Q: The target is the plasmid mobilization relaxosome protein MobC from Bacteroidales: MTLTKRISKHGRKPKPEWQRLRNEIKLHLDDGNYAVVKDMAREAGLSLNKFITRAVMGATIRKALTEEEYSMVRSLQGIANNLNQLARCANGMGFDTVASKVDSLLTTTLGLLSKFRM

The starting nanobody, numbered sequentially rather than by an antibody scheme, is: QVQLQESGGGLVQAGGSLRLSCAGSGRIDSSFIMAWFRQAPGKEREFVSSIRLSNGRTVYRDSVKGRFTIARDNAANAVYLQMNSLKPEDTAVYYCAAVNLDRLEIYWGQGTQVTVSS

Predicted complex (target, then binder):
Amino acid sequence: MTLTKRISKHGRKPKPEWQRLRNEIKLHLDDGNYAVVKDMAREAGLSLNKFITRAVMGATIRKALTEEEYSMVRSLQGIANNLNQLARCANGMGFDTVASKVDSLLTTTLGLLSKFRM
Amino acid sequence: QVQLQESGGGLVQAGGSLRLSCAGSGRIDSSFIMAWFRQAPGKEREFVSSIRLSNGRTVYRDSVKGRFTIARDNAANAVYLQMNSLKPEDTAVYYCAAVNLDRLEIYWGQGTQVTVSS
């Protein structure tokens, strides 16, 4: 008998399930994360099921951004960083008109980004 | 942590004047831009004016140039917006904003209503 389990493309076993509730959810955790969650539940004096349920019901989950929305946020963040660098260069070179326009754009860009903070 | 409170809004006849004030609490230093935005019903929030605290550089939206003046009172930790020759299209909720240039973050006040009647 080999010491390694045979792995079949069609025969993967599920990990242990919580059986205390009417609806079942299967979670797959790597060994490190599983040990952490187990320790957290033990420290709280709760079963794994109860600990996870309480944590999920108390959690705040922000709505996921679409790929398009995520791309826009990344672009705006890059623009804000570039505008800040440009403002510093314009100030150091005495280009007051350019620096003023950059200040306006930077402020507006950060205003748009604030819509995605919760 | 920065908190902002606007005041000075109200009802005024076209051609009249108002002075908005923005009192800041928390650490607001020379690394900030202080700004005013406004939002009319059914419209997007738009930039009005800003002042860079490190050098006093000001920026104005084209439609308010010559009519509005932004200034800082360092002794009072306040920024104000003097609004002269007011027009009905200036009717909006006016928001004070503090832009932290080091963190590229923006903090908002609660807003003050400005209404300009014919």

A: Every structure and binding outcome here is a prediction, not a measurement.

Q: The first candidate has serine in place of Arg57, a CDR2 residue that salt-bridges target Asp96, hydrogen-bonds to Asn91 and Ser100, and touches Ala99. What happens?

A: It is expected to be a weaker binder, so the starting design remains the running best. No reliable pose emerges; serine may be too short to replace those contacts.

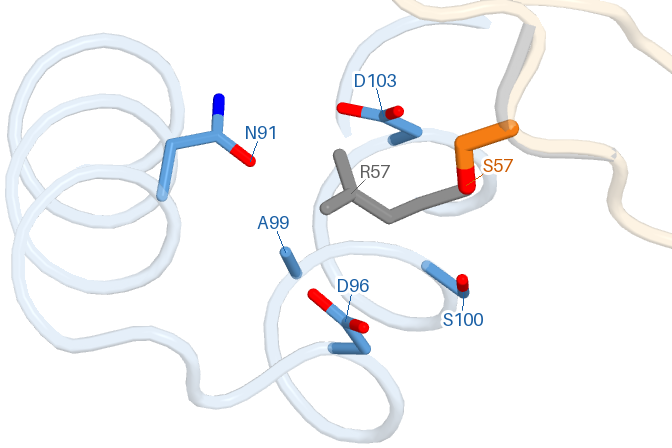
Serine (orange) in place of Arg57 (gray), overlaid on the earlier pose near target Asn91, Asp96 and Ser100 (blue). The close-ups each come from a single predicted structure, whose polar contacts are dashed; the discussion ignores those that don't recur across predictions.

Q: What about valine in place of Ile33 in CDR1, with leucine in place of Ile106 in CDR3? Ile33 touches target Asp103, while Ile106 meets Leu110 and Gly111.

A: A weaker binder is expected, with no dependable pose, and both are dropped. Either substitution could disturb a close fit.

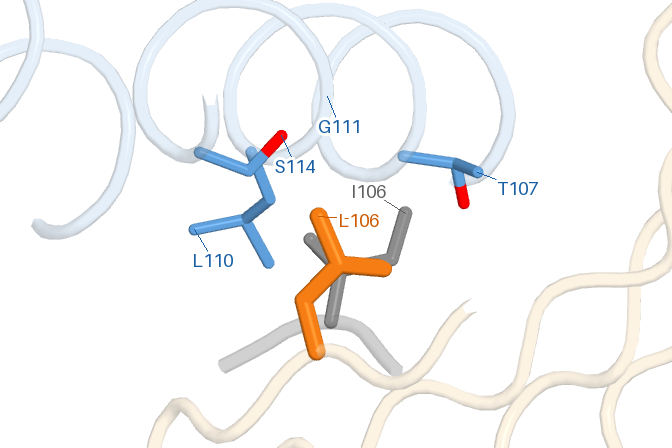
Leucine in place of Ile106, overlaid on the earlier pose near target Leu110 and Gly111.

Q: And arginine in place of Ile106, plus lysine in place of Leu101, a CDR3 residue grazing target Asn84, Arg88 and Leu106?

A: This candidate is expected to be a far weaker binder and is discarded. Its placement is uncertain. Charges near the target's leucines may be costly, but neither substitution can be singled out.

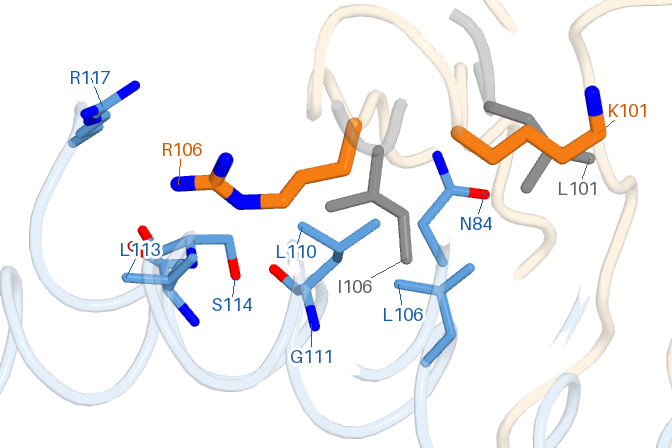
Arginine in place of Ile106 and lysine in place of Leu101, with target Asn84, Leu106 and Leu110.

Q: Next comes asparagine in place of Arg57, the partner of target Asp96, with lysine in place of Leu104, which rests against target Asn81 and Asn84 from CDR3.

A: The result is expected to be a stronger binder and becomes the running best. Asn57 hydrogen-bonds to target Asp103, while Lys104 finds no lasting partner. The pose shifts: framework Glu44 gains a salt bridge to target Lys115, and binder Phe37 moves from target Thr107 to Leu110. Binder Ile33 and Phe47 leave target Asp103 and Ser104, respectively. The new polar contacts may help, though neither substitution earns the credit alone.

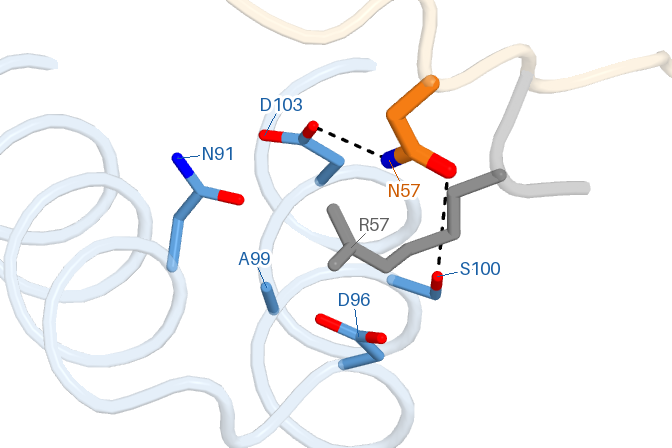
Asparagine in place of Arg57, with target Asn91, Asp96 and Asp103.

Q: What about glutamine in place of Asn57, which bonds to target Asp103, and asparagine in place of Leu101, now against target Ala80, Asn84 and Leu106?

A: A much weaker binder is expected, without a settled pose, so neither stays. The longer amide might miss its partner, or the polar replacement for leucine might be poorly accommodated.

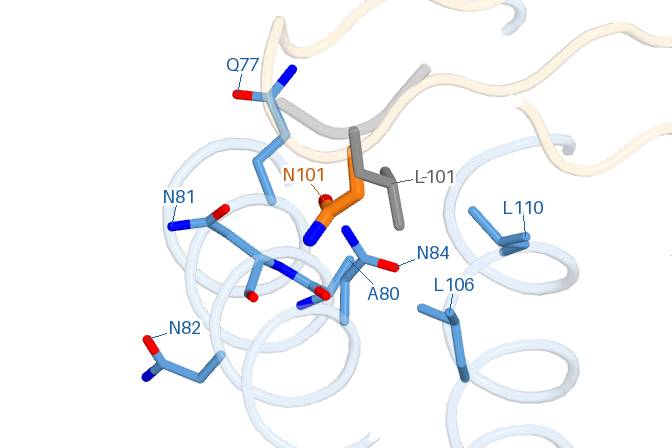
Asparagine in place of Leu101, overlaid on the earlier pose near target Ala80, Asn84 and Leu106.

Q: And glycine in place of Leu101 alone, removing the side chain from that same patch?

A: This is expected to be a stronger binder, and it becomes the running best. The glycine backbone hydrogen-bonds to target Asn84, which binder Arg52 releases. The pose shifts, returning binder Ile33, Phe37 and Phe47 to target Asp103, Thr107 and Ser104, respectively. Less bulk probably lets the loop settle closer.

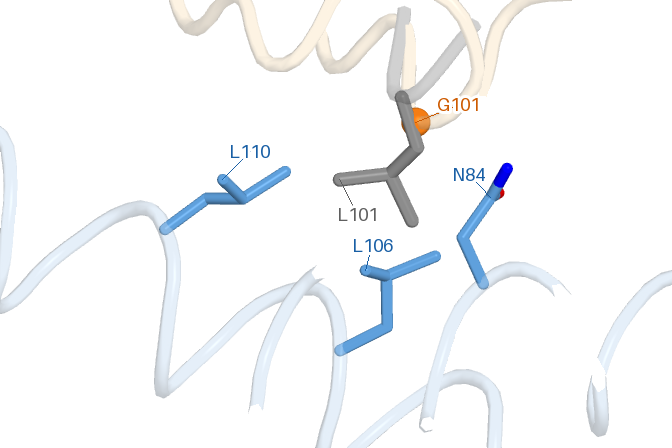
Glycine in place of Leu101, with the old binder overlaid on the new pose near target Asn84 and Leu106.

Q: How does tyrosine fare in place of Ile106, which lies against target Leu110?

A: It is expected to make a far weaker binder and is not kept. No clear pose is found; the ring may be too large here.

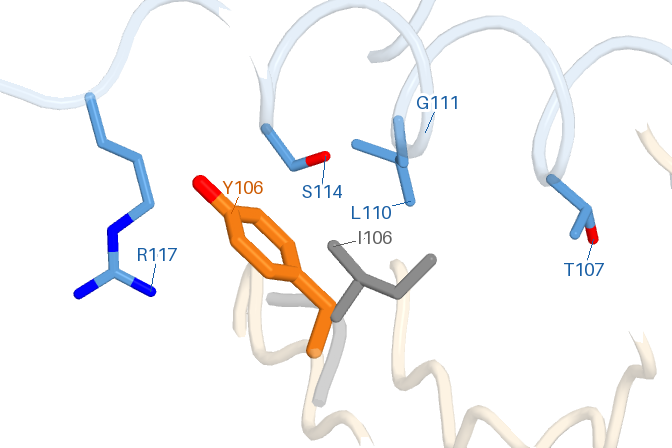
Tyrosine in place of Ile106, with target Leu110 and Ser114.

Q: Consider lysine in place of Arg52 and histidine in place of Lys104. Arg52, in CDR2, touches target Asn91 and salt-bridges Asp103. Lys104 now touches target Asn81, and its backbone hydrogen-bonds to target Arg117.

A: The expectation is a much weaker binder, so both are dropped. The pose is unresolved. Lysine keeps the charge but lacks arginine's flat, branched hydrogen-bonding group, which may matter, though histidine could also be responsible.

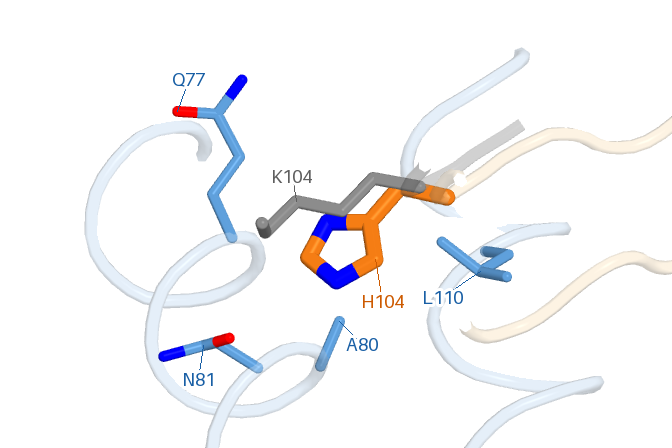
Histidine in place of Lys104, with target Ala80 and Asn81.

Q: What about just proline in place of Arg52, at that contact with target Asp103?

A: This too is expected to be a far weaker binder, lacking a reliable pose, and arginine stays. Proline cannot form the salt bridge and may distort CDR2.

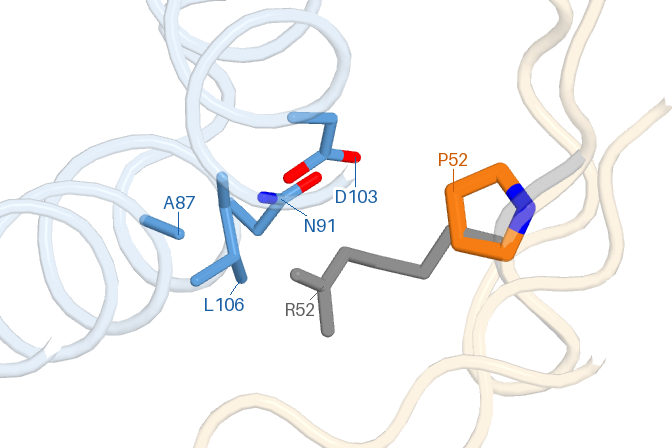
Proline in place of Arg52, overlaid on the earlier pose near target Asn91 and Asp103.

Q: And tyrosine in place of Asn57, which currently hydrogen-bonds to target Asn91?

A: Binding is expected to be about the same, so asparagine stays. Tyrosine lies against target Asp96 and Ala99, and binder Lys104 gains a hydrogen bond to target Asn81. These contacts may offset the lost bond.

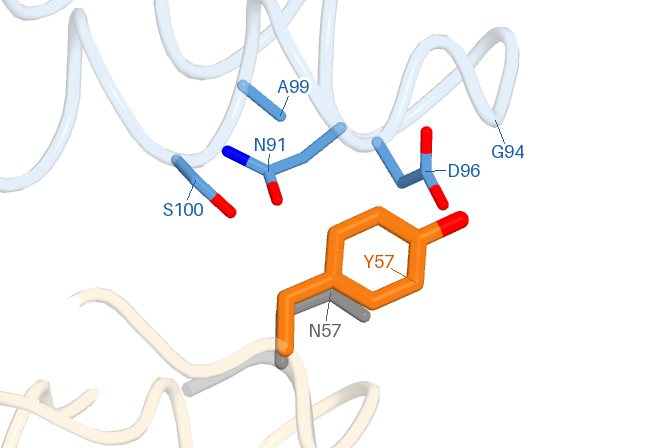
Tyrosine in place of Asn57, with target Asn91, Asp96 and Ala99.

Q: Val99 in CDR3 only brushes target Thr107 and Leu110. What does isoleucine in place of Val99 do?

A: A far weaker binder is expected, with no convincing pose, so valine remains. Light contact apparently need not mean room for another carbon.

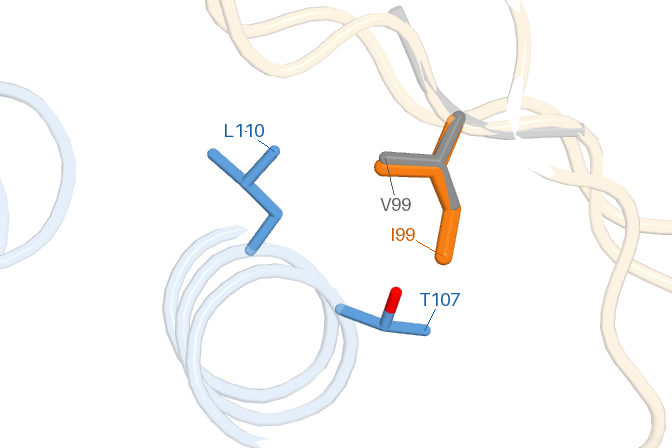
Isoleucine in place of Val99, overlaid on the earlier pose near target Thr107 and Leu110.

Q: What about phenylalanine in place of Val59, a CDR2 residue touching target Ser100?

A: This candidate is expected to be a stronger binder and takes over as the running best. The ring spans target Ser100, Lys101 and Ser104, probably covering helix surface that valine cannot reach. Binder Asn57 also gains a hydrogen bond to target Asp96, and binder Val99 settles against target Thr107.

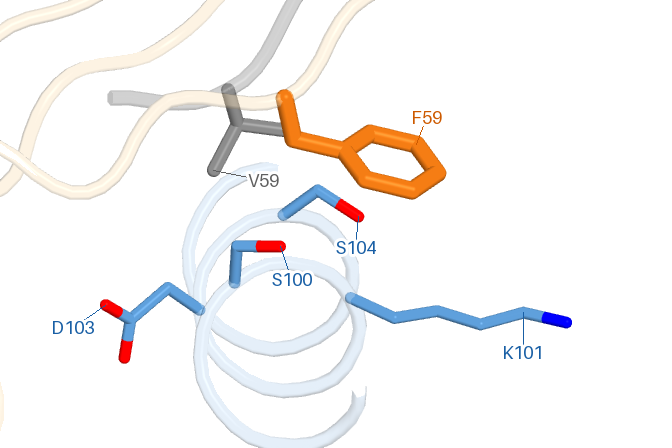
Phenylalanine in place of Val59, with target Ser100, Lys101 and Ser104.

Q: And valine in place of Ile106, still against target Leu110?

A: That is expected to be a weaker binder, so isoleucine stays. Valine touches target Leu110 and Ser114, and other binder residues gain contacts, so the contacts do not explain the decline.

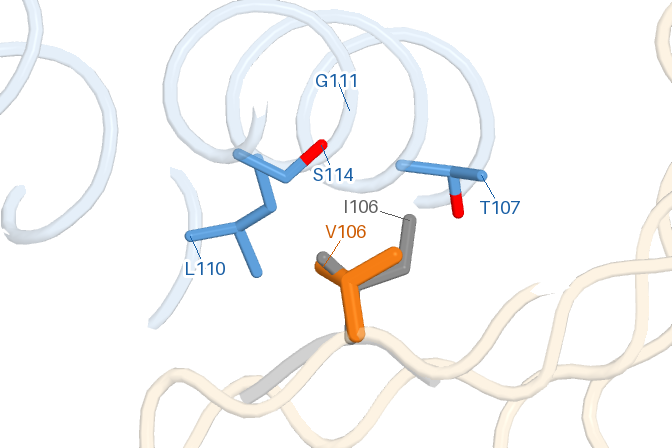
Valine in place of Ile106, with target Leu110 and Ser114.

Q: What happens with valine in place of Thr58 in CDR2, whose backbone hydrogen-bonds to target Ser100?

A: A comparable binder is expected, leaving the running best unchanged. The bond persists, presumably because it does not involve the side chain.

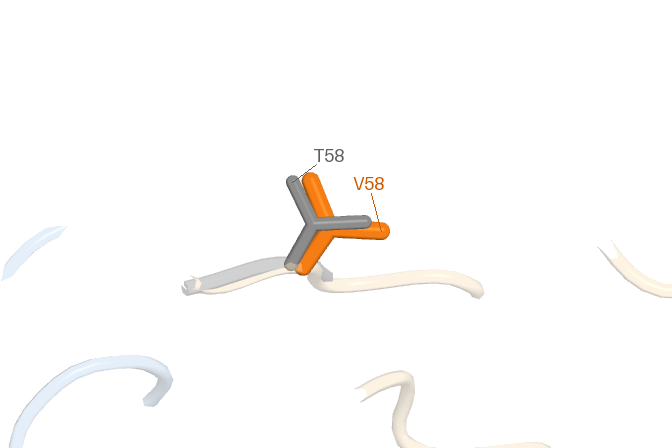
Valine in place of Thr58, with no target residue near enough to show.

Q: How about lysine in place of Asn57, which now touches and hydrogen-bonds to target Asp96?

A: It is expected to be a much weaker binder and is set aside. Lysine salt-bridges Asp96, but binder Asp102 loses its salt bridge to target Arg88. That loss may outweigh the local gain.

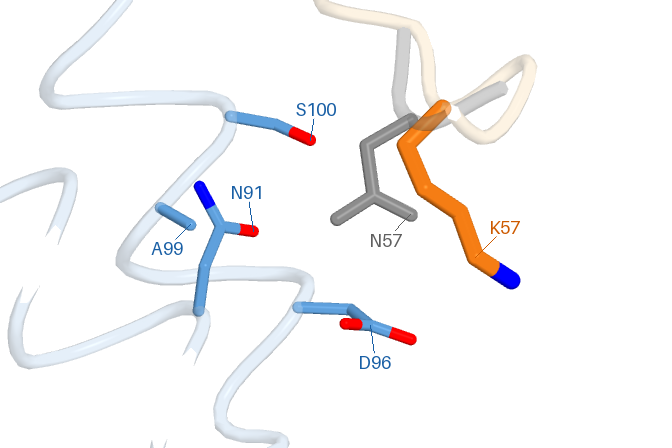
Lysine in place of Asn57, with target Asn91 and Asp96.

Q: And asparagine in place of Arg52, which lies against target Asn91 and salt-bridges Asp103?

A: A far weaker binder is expected, and arginine is retained. No firm pose emerges; a short, neutral amide probably cannot replace arginine's reach and charge.

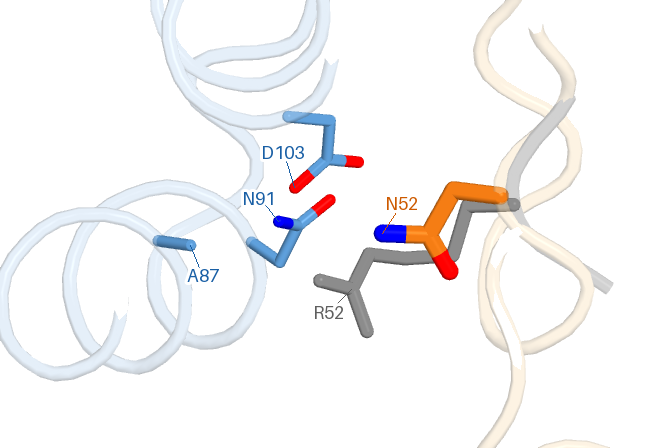
Asparagine in place of Arg52, overlaid on the earlier pose near target Asn91 and Asp103.

Q: What about histidine in place of that same Arg52, with glutamine in place of Phe59, which covers target Ser100, Lys101 and Ser104?

A: Together they are expected to give a much weaker binder, with uncertain placement, and neither is kept. Losing the salt bridge, the aromatic packing or both could account for it.

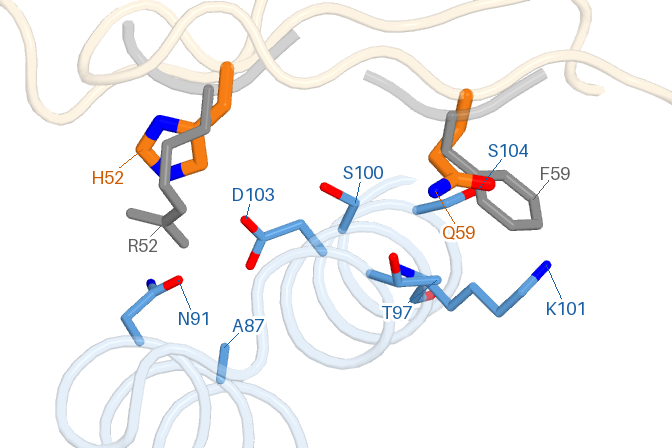
Histidine in place of Arg52 and glutamine in place of Phe59, with target Ser100, Asp103 and Ser104.

Q: And leucine in place of Ile33, which rests against target Asp103?

A: This is expected to be a far weaker binder, so isoleucine remains. Leucine still touches Asp103. Its different branching may matter, but the contacts offer no explanation.

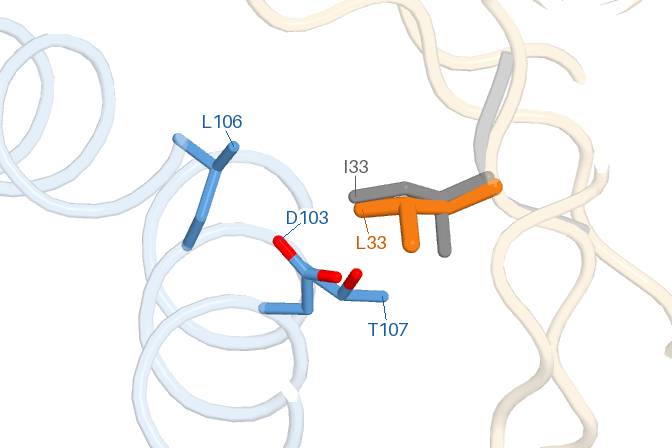
Leucine in place of Ile33, with target Asp103, Leu106 and Thr107.

Q: Which design comes out best overall?

A: The nanobody carrying Asn57, Phe59, Gly101 and Lys104 has a confidently predicted interface and is expected to be a far stronger binder than the start: QVQLQESGGGLVQAGGSLRLSCAGSGRIDSSFIMAWFRQAPGKEREFVSSIRLSNGNTFYRDSVKGRFTIARDNAANAVYLQMNSLKPEDTAVYYCAAVNGDRKEIYWGQGTQVTVSS

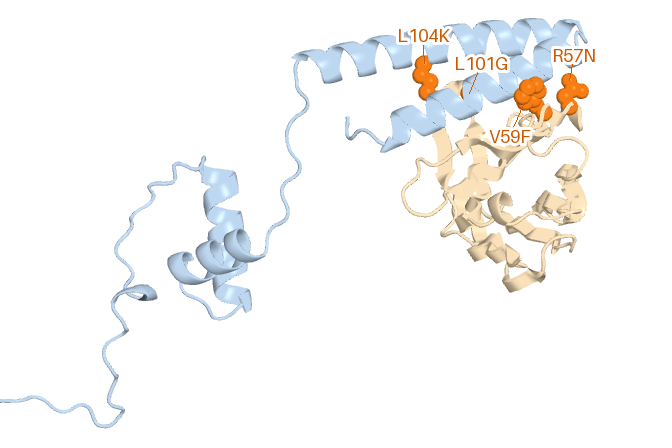
The final complex, with the target pale blue, the binder pale orange and side chains differing from the start as orange spheres.

Q: What does this target want from a binder?

A: The predictions favor close packing along its helical surface, supported by salt bridges: binder Arg52 to target Asp103, Asp102 to target Arg88, and Glu44 to target Lys115. They favor the binder's branched Ile33, Val99 and Ile106 against target Asp103, Thr107 and Leu110, an aromatic ring at binder position 59, and glycine at 101. Framework Phe37, Phe47 and Trp108 extend the packing. Binder position 57 accepts asparagine or tyrosine, and 58 works through its backbone.

They disfavor replacing Arg52, putting serine or lysine at 57, and reshaping the side chains at 33, 99 or 106, even conservatively.